Researcher: A cysteine, with a histidine nearby, marks the site on our target, a C39 family peptidase from Caldilineaceae.

The target sequence is: MQRAVTLRRAHPPAKRSKTMSRLSRVRYEAQLEDGYCLPACARMVLAALDVPLSQQAIALRLQTSDAGTPFSRLRRLADANLNVDVQAGGTIEQISTAIAADIPVIAAVDATWLPHAQIESPHAVVVVNLSASQISILDPAAGNEVIDVPLDAWLAAWIEMDCIYAVITR

The starting minibinder, 86 residues long, is: DEVELTLDQLRERQELQAEAMDYLIDELGVPRSEAADLISELVEELAEDPELRDLFRKDRKKRGPTRWERQAERAARGDPVPEYVR

Predicted complex (target, then binder):
Amino acid sequence: MQRAVTLRRAHPPAKRSKTMSRLSRVRYEAQLEDGYCLPACARMVLAALDVPLSQQAIALRLQTSDAGTPFSRLRRLADANLNVDVQAGGTIEQISTAIAADIPVIAAVDATWLPHAQIESPHAVVVVNLSASQISILDPAAGNEVIDVPLDAWLAAWIEMDCIYAVITR
Amino acid sequence: DEVELTLDQLRERQELQAEAMDYLIDELGVPRSEAADLISELVEELAEDPELRDLFRKDRKKRGPTRWERQAERAARGDPVPEYVR
């Protein structure tokens, strides 16, 4: 059993399978060094938009230091071709809506609430999926590709950071 | 097998999470290191039982703006708190 079986869709031929999707193109990248969670998160979401900025280039634009980066400095990545929307007081409905629209979400979290986390400071992660009980994140400090976090733990982490999040779109 | 939540249920879950944190950490003084499981248990109970949720909300003591009230105020202003993330 086991096995992987060739997947076929039994739906009407009204449309072709298409590579997707911005969310499916987000690939994990570990932060290059301590303090680089935000450049790493931005890199992951920008690469899925075919914007090839490295973490180092992003860190220069954000003036990242060993103390990290103020989350709202993500706005400096905006230009004629990129919209950057940073909000406080976000709702999980807004996260769900963004994911349904194929938009990854950068969120500020208090990592002390996250069961997997080794750091104990304010942090940033990329949200790539959401279900009734879990939220799937890319944590640039964790060294794993995708981590499914219990939704309540993630909500506590996010609430402690005033529910701050950002989306970057063309 | 996963139960899908509506957007209204997701919003309610977030509000319950914030209220449980207010109650257990701020009112009862549960240390943060011990609070996570208690918060999770309370949120589950309140999510599953509307009558209990209503009683909980009526009985809460209030010492200042709750976490949920602060979120709503910040959403109305749109200004994020400047916070360094590492």

Modeller: Every structure and binding outcome here is a computer prediction, not a measurement. Each mutant is compared with the parent sequence, the best design so far.

Researcher: In helix 4, binder R67 lies against target I159 and forms a salt bridge with E160. Would R67Y compromise the binder's hold?

Modeller: Yes, the predicted hold weakens. The tyrosine touches target I159 and C163 and hydrogen-bonds to the I159 backbone, but binder Q71 and A75 lose contacts. The bulky ring may unsettle this helix.

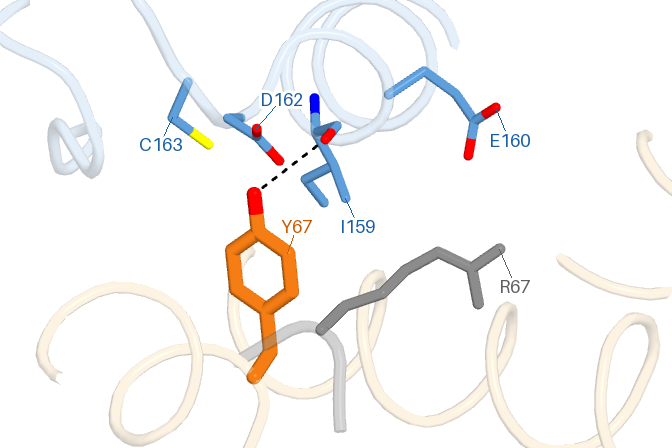
R67Y is shown with the old side chain in gray, the new in orange, and target I159, E160, D162 and C163 in blue. Each close-up shows one of several predicted models, with close polar atoms joined by dashes; the discussion ignores those that don't recur across predictions.

Researcher: Further along, binder A75 rests on target G89. Would the A75H mutant bind less well?

Modeller: No, about as well in the prediction, so alanine stays. Histidine only grazes target A88, apparently adding little.

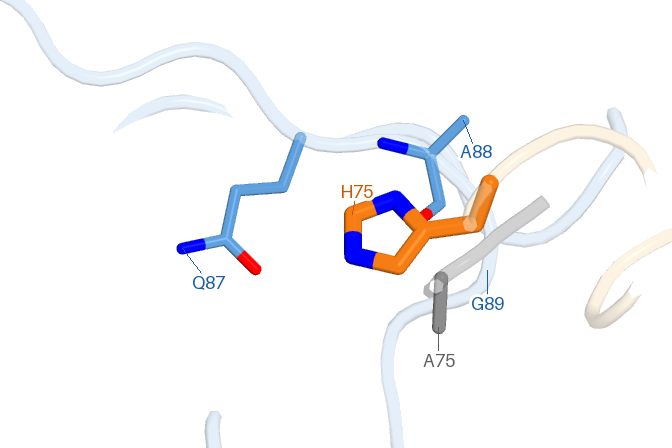
A75H is shown beside target Q87, A88 and G89.

Researcher: Binder A18 in helix 1 touches target I159, while binder K58 in helix 3 has no lasting contact. Do A18S and K58R together raise binding?

Modeller: They do, as modelled, and both enter the parent sequence. Serine merely brushes target I159, and arginine has no steady partner. Binder Q71 and R74 gain contacts with target D162 and A88, but the cause is unclear, and neither substitution can take sole credit.

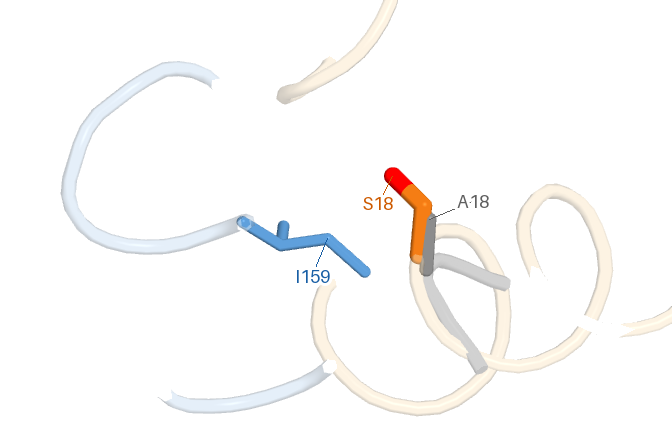
A18S is shown beside target I159.

Researcher: Binder loop residue V3 grazes target A132. The binder's last residue, R86, hydrogen-bonds to target Q31, G35, C37, D66 and P122, mostly backbone to backbone. After V3M and R86I, is binding more or less avid?

Modeller: Apparently neither; predicted binding is about level, and the pair is dropped. The pose shifts, and M3 has no steady contact. I86 enters the target pocket of C37, F71, P122, H123 and A124, initially filled by binder V85. Exchanging one hydrophobic occupant for another may gain little here.

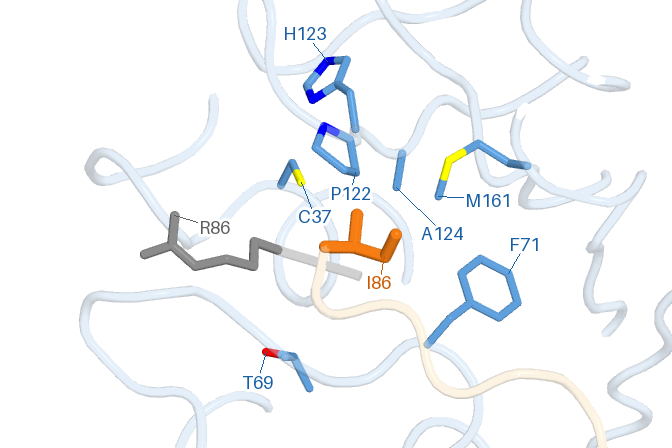
R86I is shown near target C37, F71, P122 and H123, with the old binder overlaid on the new pose.

Researcher: Binder Q14 in helix 1 hydrogen-bonds to the backbone of target G90 and I92 and touches T91 and L155. Binder P80, in the tail, skims target S72 and R75. True or false: Q14A with P80A changes binding very little.

Modeller: False; predicted binding deteriorates sharply. The mutant cannot be placed reliably, so its contacts are unknown. Losing the glutamine's hydrogen bonds is a plausible cause, though the proline changes too.

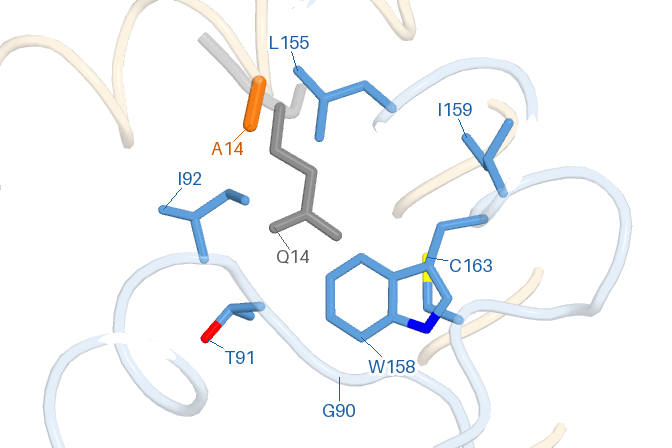
Q14A is shown with target G90, T91, I92 and L155.

Researcher: Binder M21, in helix 1, nestles among target W113, A156, I159 and E160. Is M21L a gain-of-affinity substitution?

Modeller: No, it greatly reduces computed affinity. Leucine keeps the three hydrophobic partners but loses target E160, and binder Q17 and R67 slip off target I159. Methionine's longer, flexible chain probably fits where a branched one struggles.

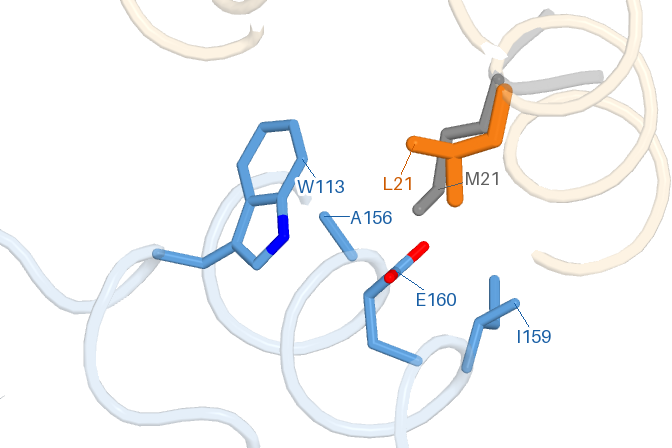
M21L is shown among target W113, A156, I159 and E160.

Researcher: Binder Q14 bonds to target G90 and I92, while binder E83, in the tail, pairs backbones with target F71 and touches M161. Would Q14R with E83V compromise the hold?

Modeller: Yes, severely, according to the prediction. No dependable arrangement emerges, so contacts cannot tell us which substitution is responsible.

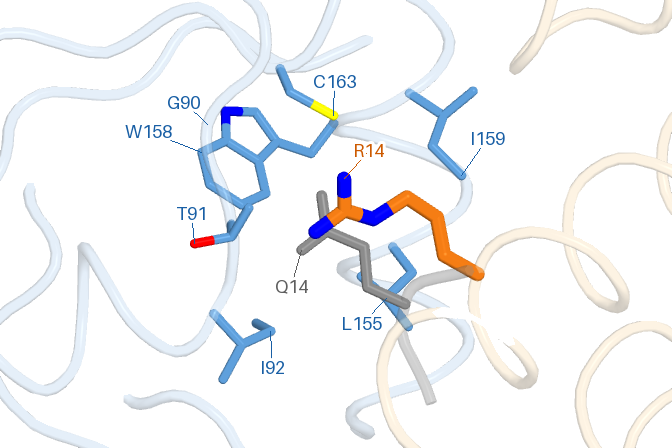
Q14R is shown with target G90, T91, I92 and L155.

Researcher: Binder L7, in helix 1, leans on target E93, and binder E83 sits near target D162, a like charge. Would the mutant with L7N and E83D bind less well?

Modeller: Yes, it is expected to bind less well. N7 still meets target E93, and D83 adds hydrogen bonds to target F71 and S72, but binder R67, Q71 and R74 lose packing. The new polar bonds may not repay those losses; the two substitutions' shares are unknown.

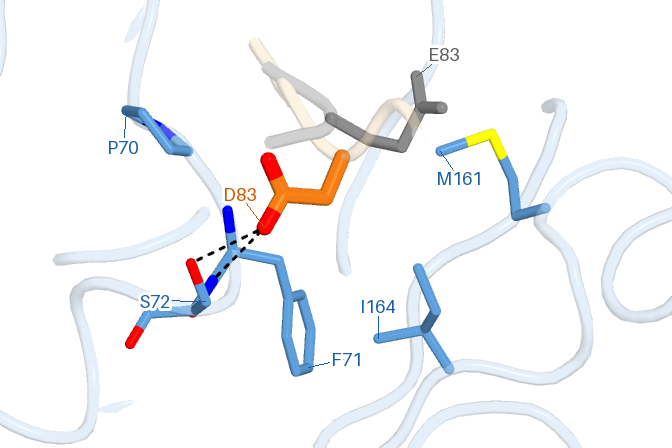
E83D is shown beside target P70, F71, S72 and M161.

Researcher: Binder L5, in the opening loop, contacts target A132. Does L5V raise binding?

Modeller: It doesn't; modelled binding is flat, so leucine stays. Valine keeps that contact and adds a backbone hydrogen bond with the target's own V5. Either hydrophobic side chain seems adequate.

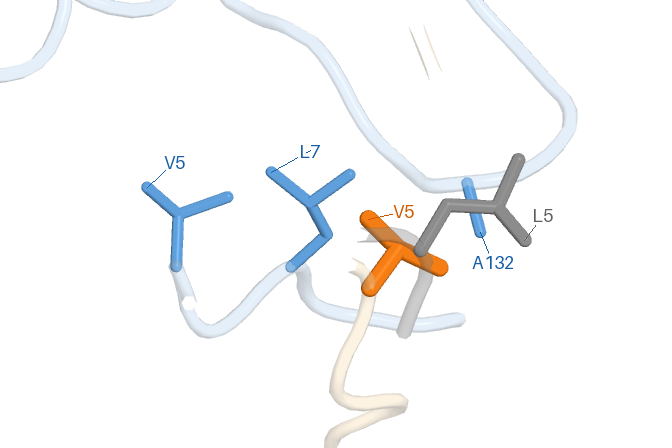
L5V is shown with target V5, L7 and A132.

Researcher: Back to binder Q14, with its bonds to target G90 and I92. After Q14R alone, is binding more or less avid?

Modeller: Far less avid, the prediction suggests, again without a trustworthy placement. This substitution is therefore damaging by itself. Arginine is longer and charged, and, like alanine, probably cannot reproduce the amide's fit to the target backbone.

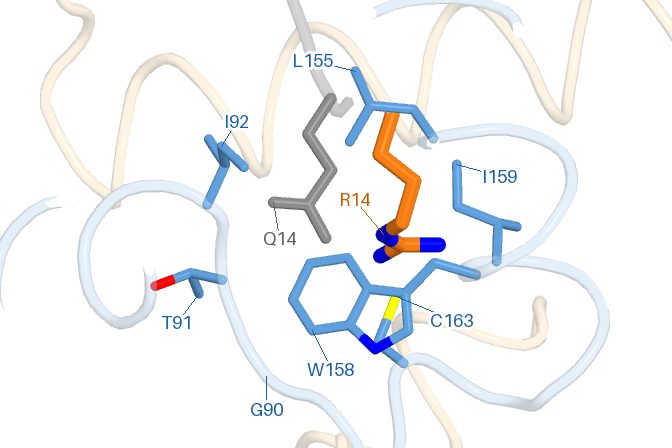
Q14R is shown near target G90, T91 and I92, with the mutant overlaid on the earlier design's pose.

Researcher: Binder E69, in helix 4, has no regular target partner, and binder P80 only skims target S72 and R75. True or false: E69N with P80A changes binding very little.

Modeller: False; computed binding declines. Neither new residue engages the target steadily, though binder R74 and E83 lose contact with target A88 and M161. Direct contacts explain little. Proline may stiffen the tail, or asparagine may destabilize the helix.

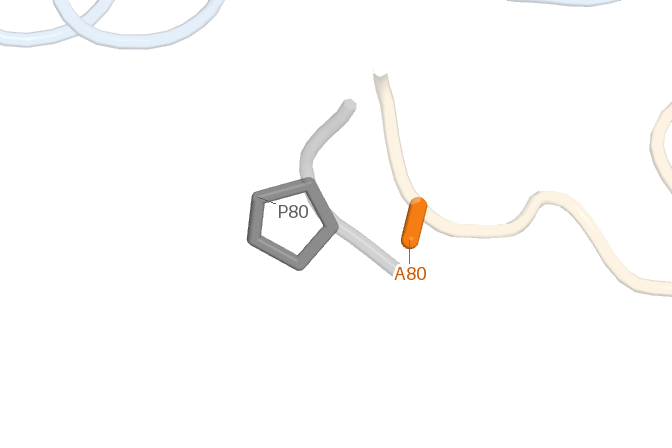
P80A is shown with the old binder overlaid on the new pose and no target residue close enough to draw.

Researcher: Binder Q17, in helix 1, lies against target D152, L155 and I159. Is Q17V a gain-of-affinity substitution?

Modeller: Yes, predicted affinity improves, and it joins the parent sequence. Valine keeps those partners and adds target A156, while binder A36 reaches target W113. A compact nonpolar side chain likely suits this largely hydrophobic helix face.

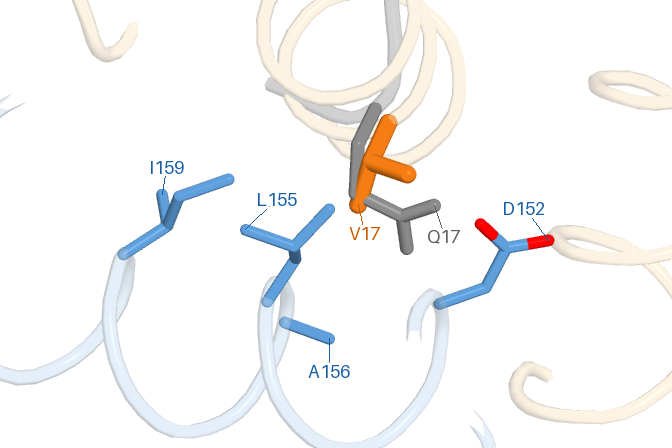
Q17V is shown against target D152, L155, A156 and I159.

Researcher: Binder V3, in the opening loop, now lacks any stable target contact. Would V3E compromise the hold?

Modeller: Unlikely; the modelled hold stays about the same, and valine remains. Glutamate just brushes target A132, and binder E2 gains a hydrogen bond to target S131. The position looks peripheral.

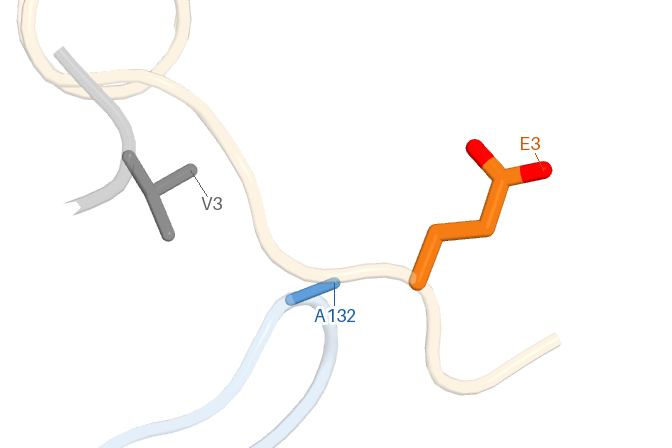
V3E is shown near target A132, with the old binder overlaid on the new pose.

Researcher: Binder E44, in helix 2, also has no steady partner now. Would the E44D mutant bind less well?

Modeller: No, it is predicted to bind about as well, and is not kept. Aspartate preserves the charge and likewise stays clear of the target.

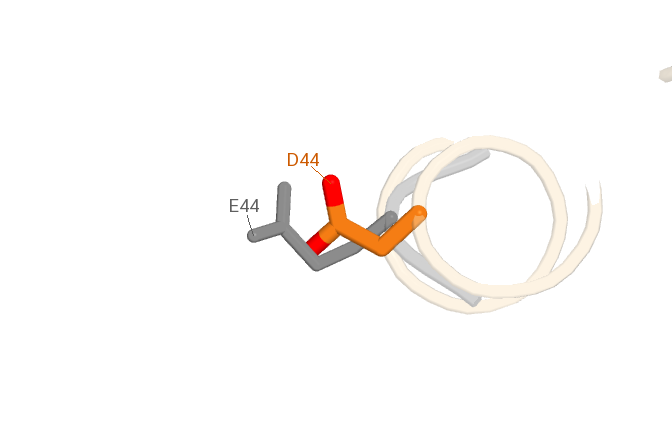
E44D is shown with no target residue near enough to draw.

Researcher: Binder V17 sits on target D152, L155, A156 and I159, while binder R86 retains its hydrogen bonds and touches target A67. Do V17Y and R86G raise binding?

Modeller: They don't; they lower predicted binding steeply. Tyrosine hydrogen-bonds to target D152 but abandons A156 and I159. Glycine keeps backbone bonds around target C37 but loses Q31, D66 and A67. An oversized ring, a floppier tail or both could be responsible.

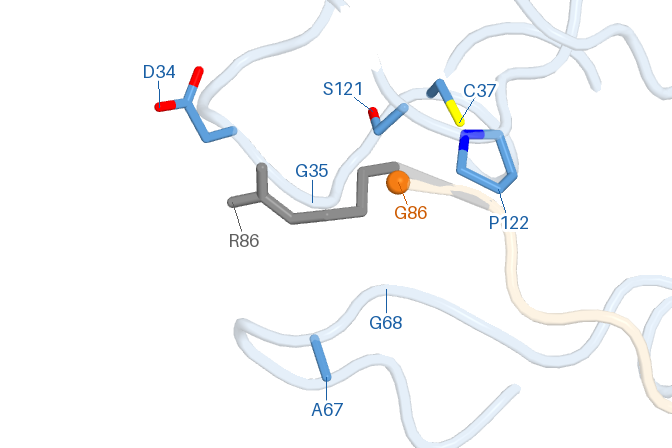
R86G is shown with target G35, C37, A67 and P122.

Researcher: Binder R67 still forms its salt bridge with target E160, and binder R86 its backbone bonds with target G35, C37 and P122. Is R67E with R86L a gain-of-affinity pair?

Modeller: Yes, computed affinity improves, and both are kept. The pose shifts: L86 pairs backbones with target T69 and settles among F71, A108, P122, H123 and A124. E67 loses the salt bridge and lies near acidic target D162, while binder Q71 gains hydrogen bonds to target I159 and D162. Burying leucine may outweigh the repulsion, but neither substitution appears alone, and the earlier mutant with isoleucine in this pocket shows no predicted gain.

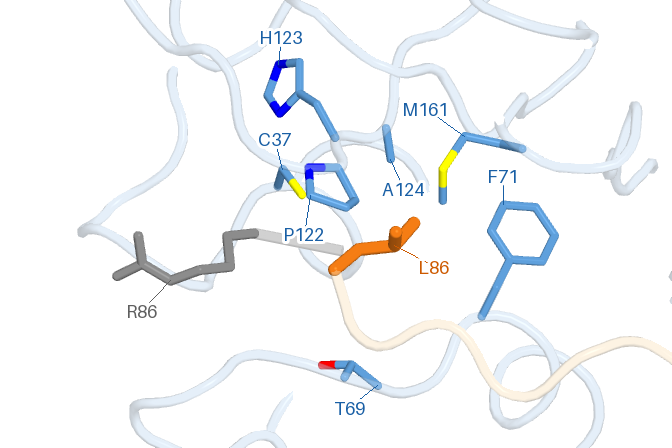
R86L is shown among target T69, F71, P122, H123 and A124.

Researcher: Which design is best overall?

Modeller: That one, carrying Q17V, A18S, K58R, R67E and R86L. It is predicted to bind far better than the start, with a confidently modelled interface.

Its sequence is: DEVELTLDQLRERQELVSEAMDYLIDELGVPRSEAADLISELVEELAEDPELRDLFRRDRKKRGPTEWERQAERAARGDPVPEYVL

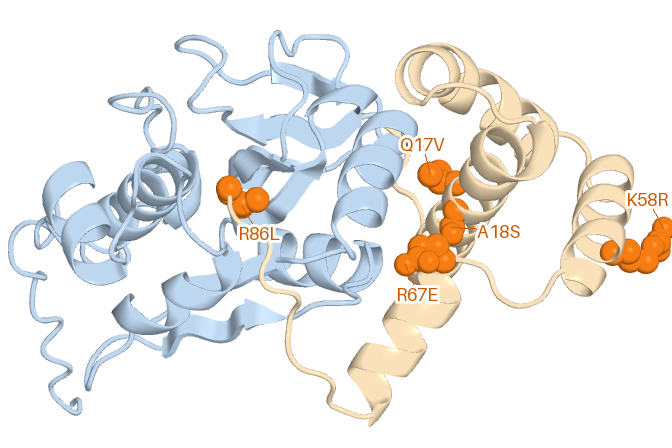
The final complex shows the target in pale blue and the binder in pale orange, with side chains that differ from the start as orange spheres.

Researcher: What does this target want from a binder?

Modeller: The predictions favor a binder helix offering glutamine at 14 to the backbone of target G90 and I92, compact nonpolar valine at 17 to target L155, A156 and I159, and flexible methionine at 21 to target W113 and its neighbors. Binder R11, R13 and R32 form salt bridges with target E93, D152 and E160, though no mutant tests them.

They also favor a tail that pairs with the backbone of target T69 and F71 and puts leucine 86 in the pocket by target H123. That leucine is supported only together with binder E67, as binder S18 is only with R58.

They disfavor arginine at binder position 14, leucine at 21 and tyrosine at 67. Alanine at 14 or 80, tyrosine at 17, glycine at 86 and replacements of E83 are suspect, but only from paired substitutions. The changes tried at binder positions 3, 5, 44 and 75 make little predicted difference.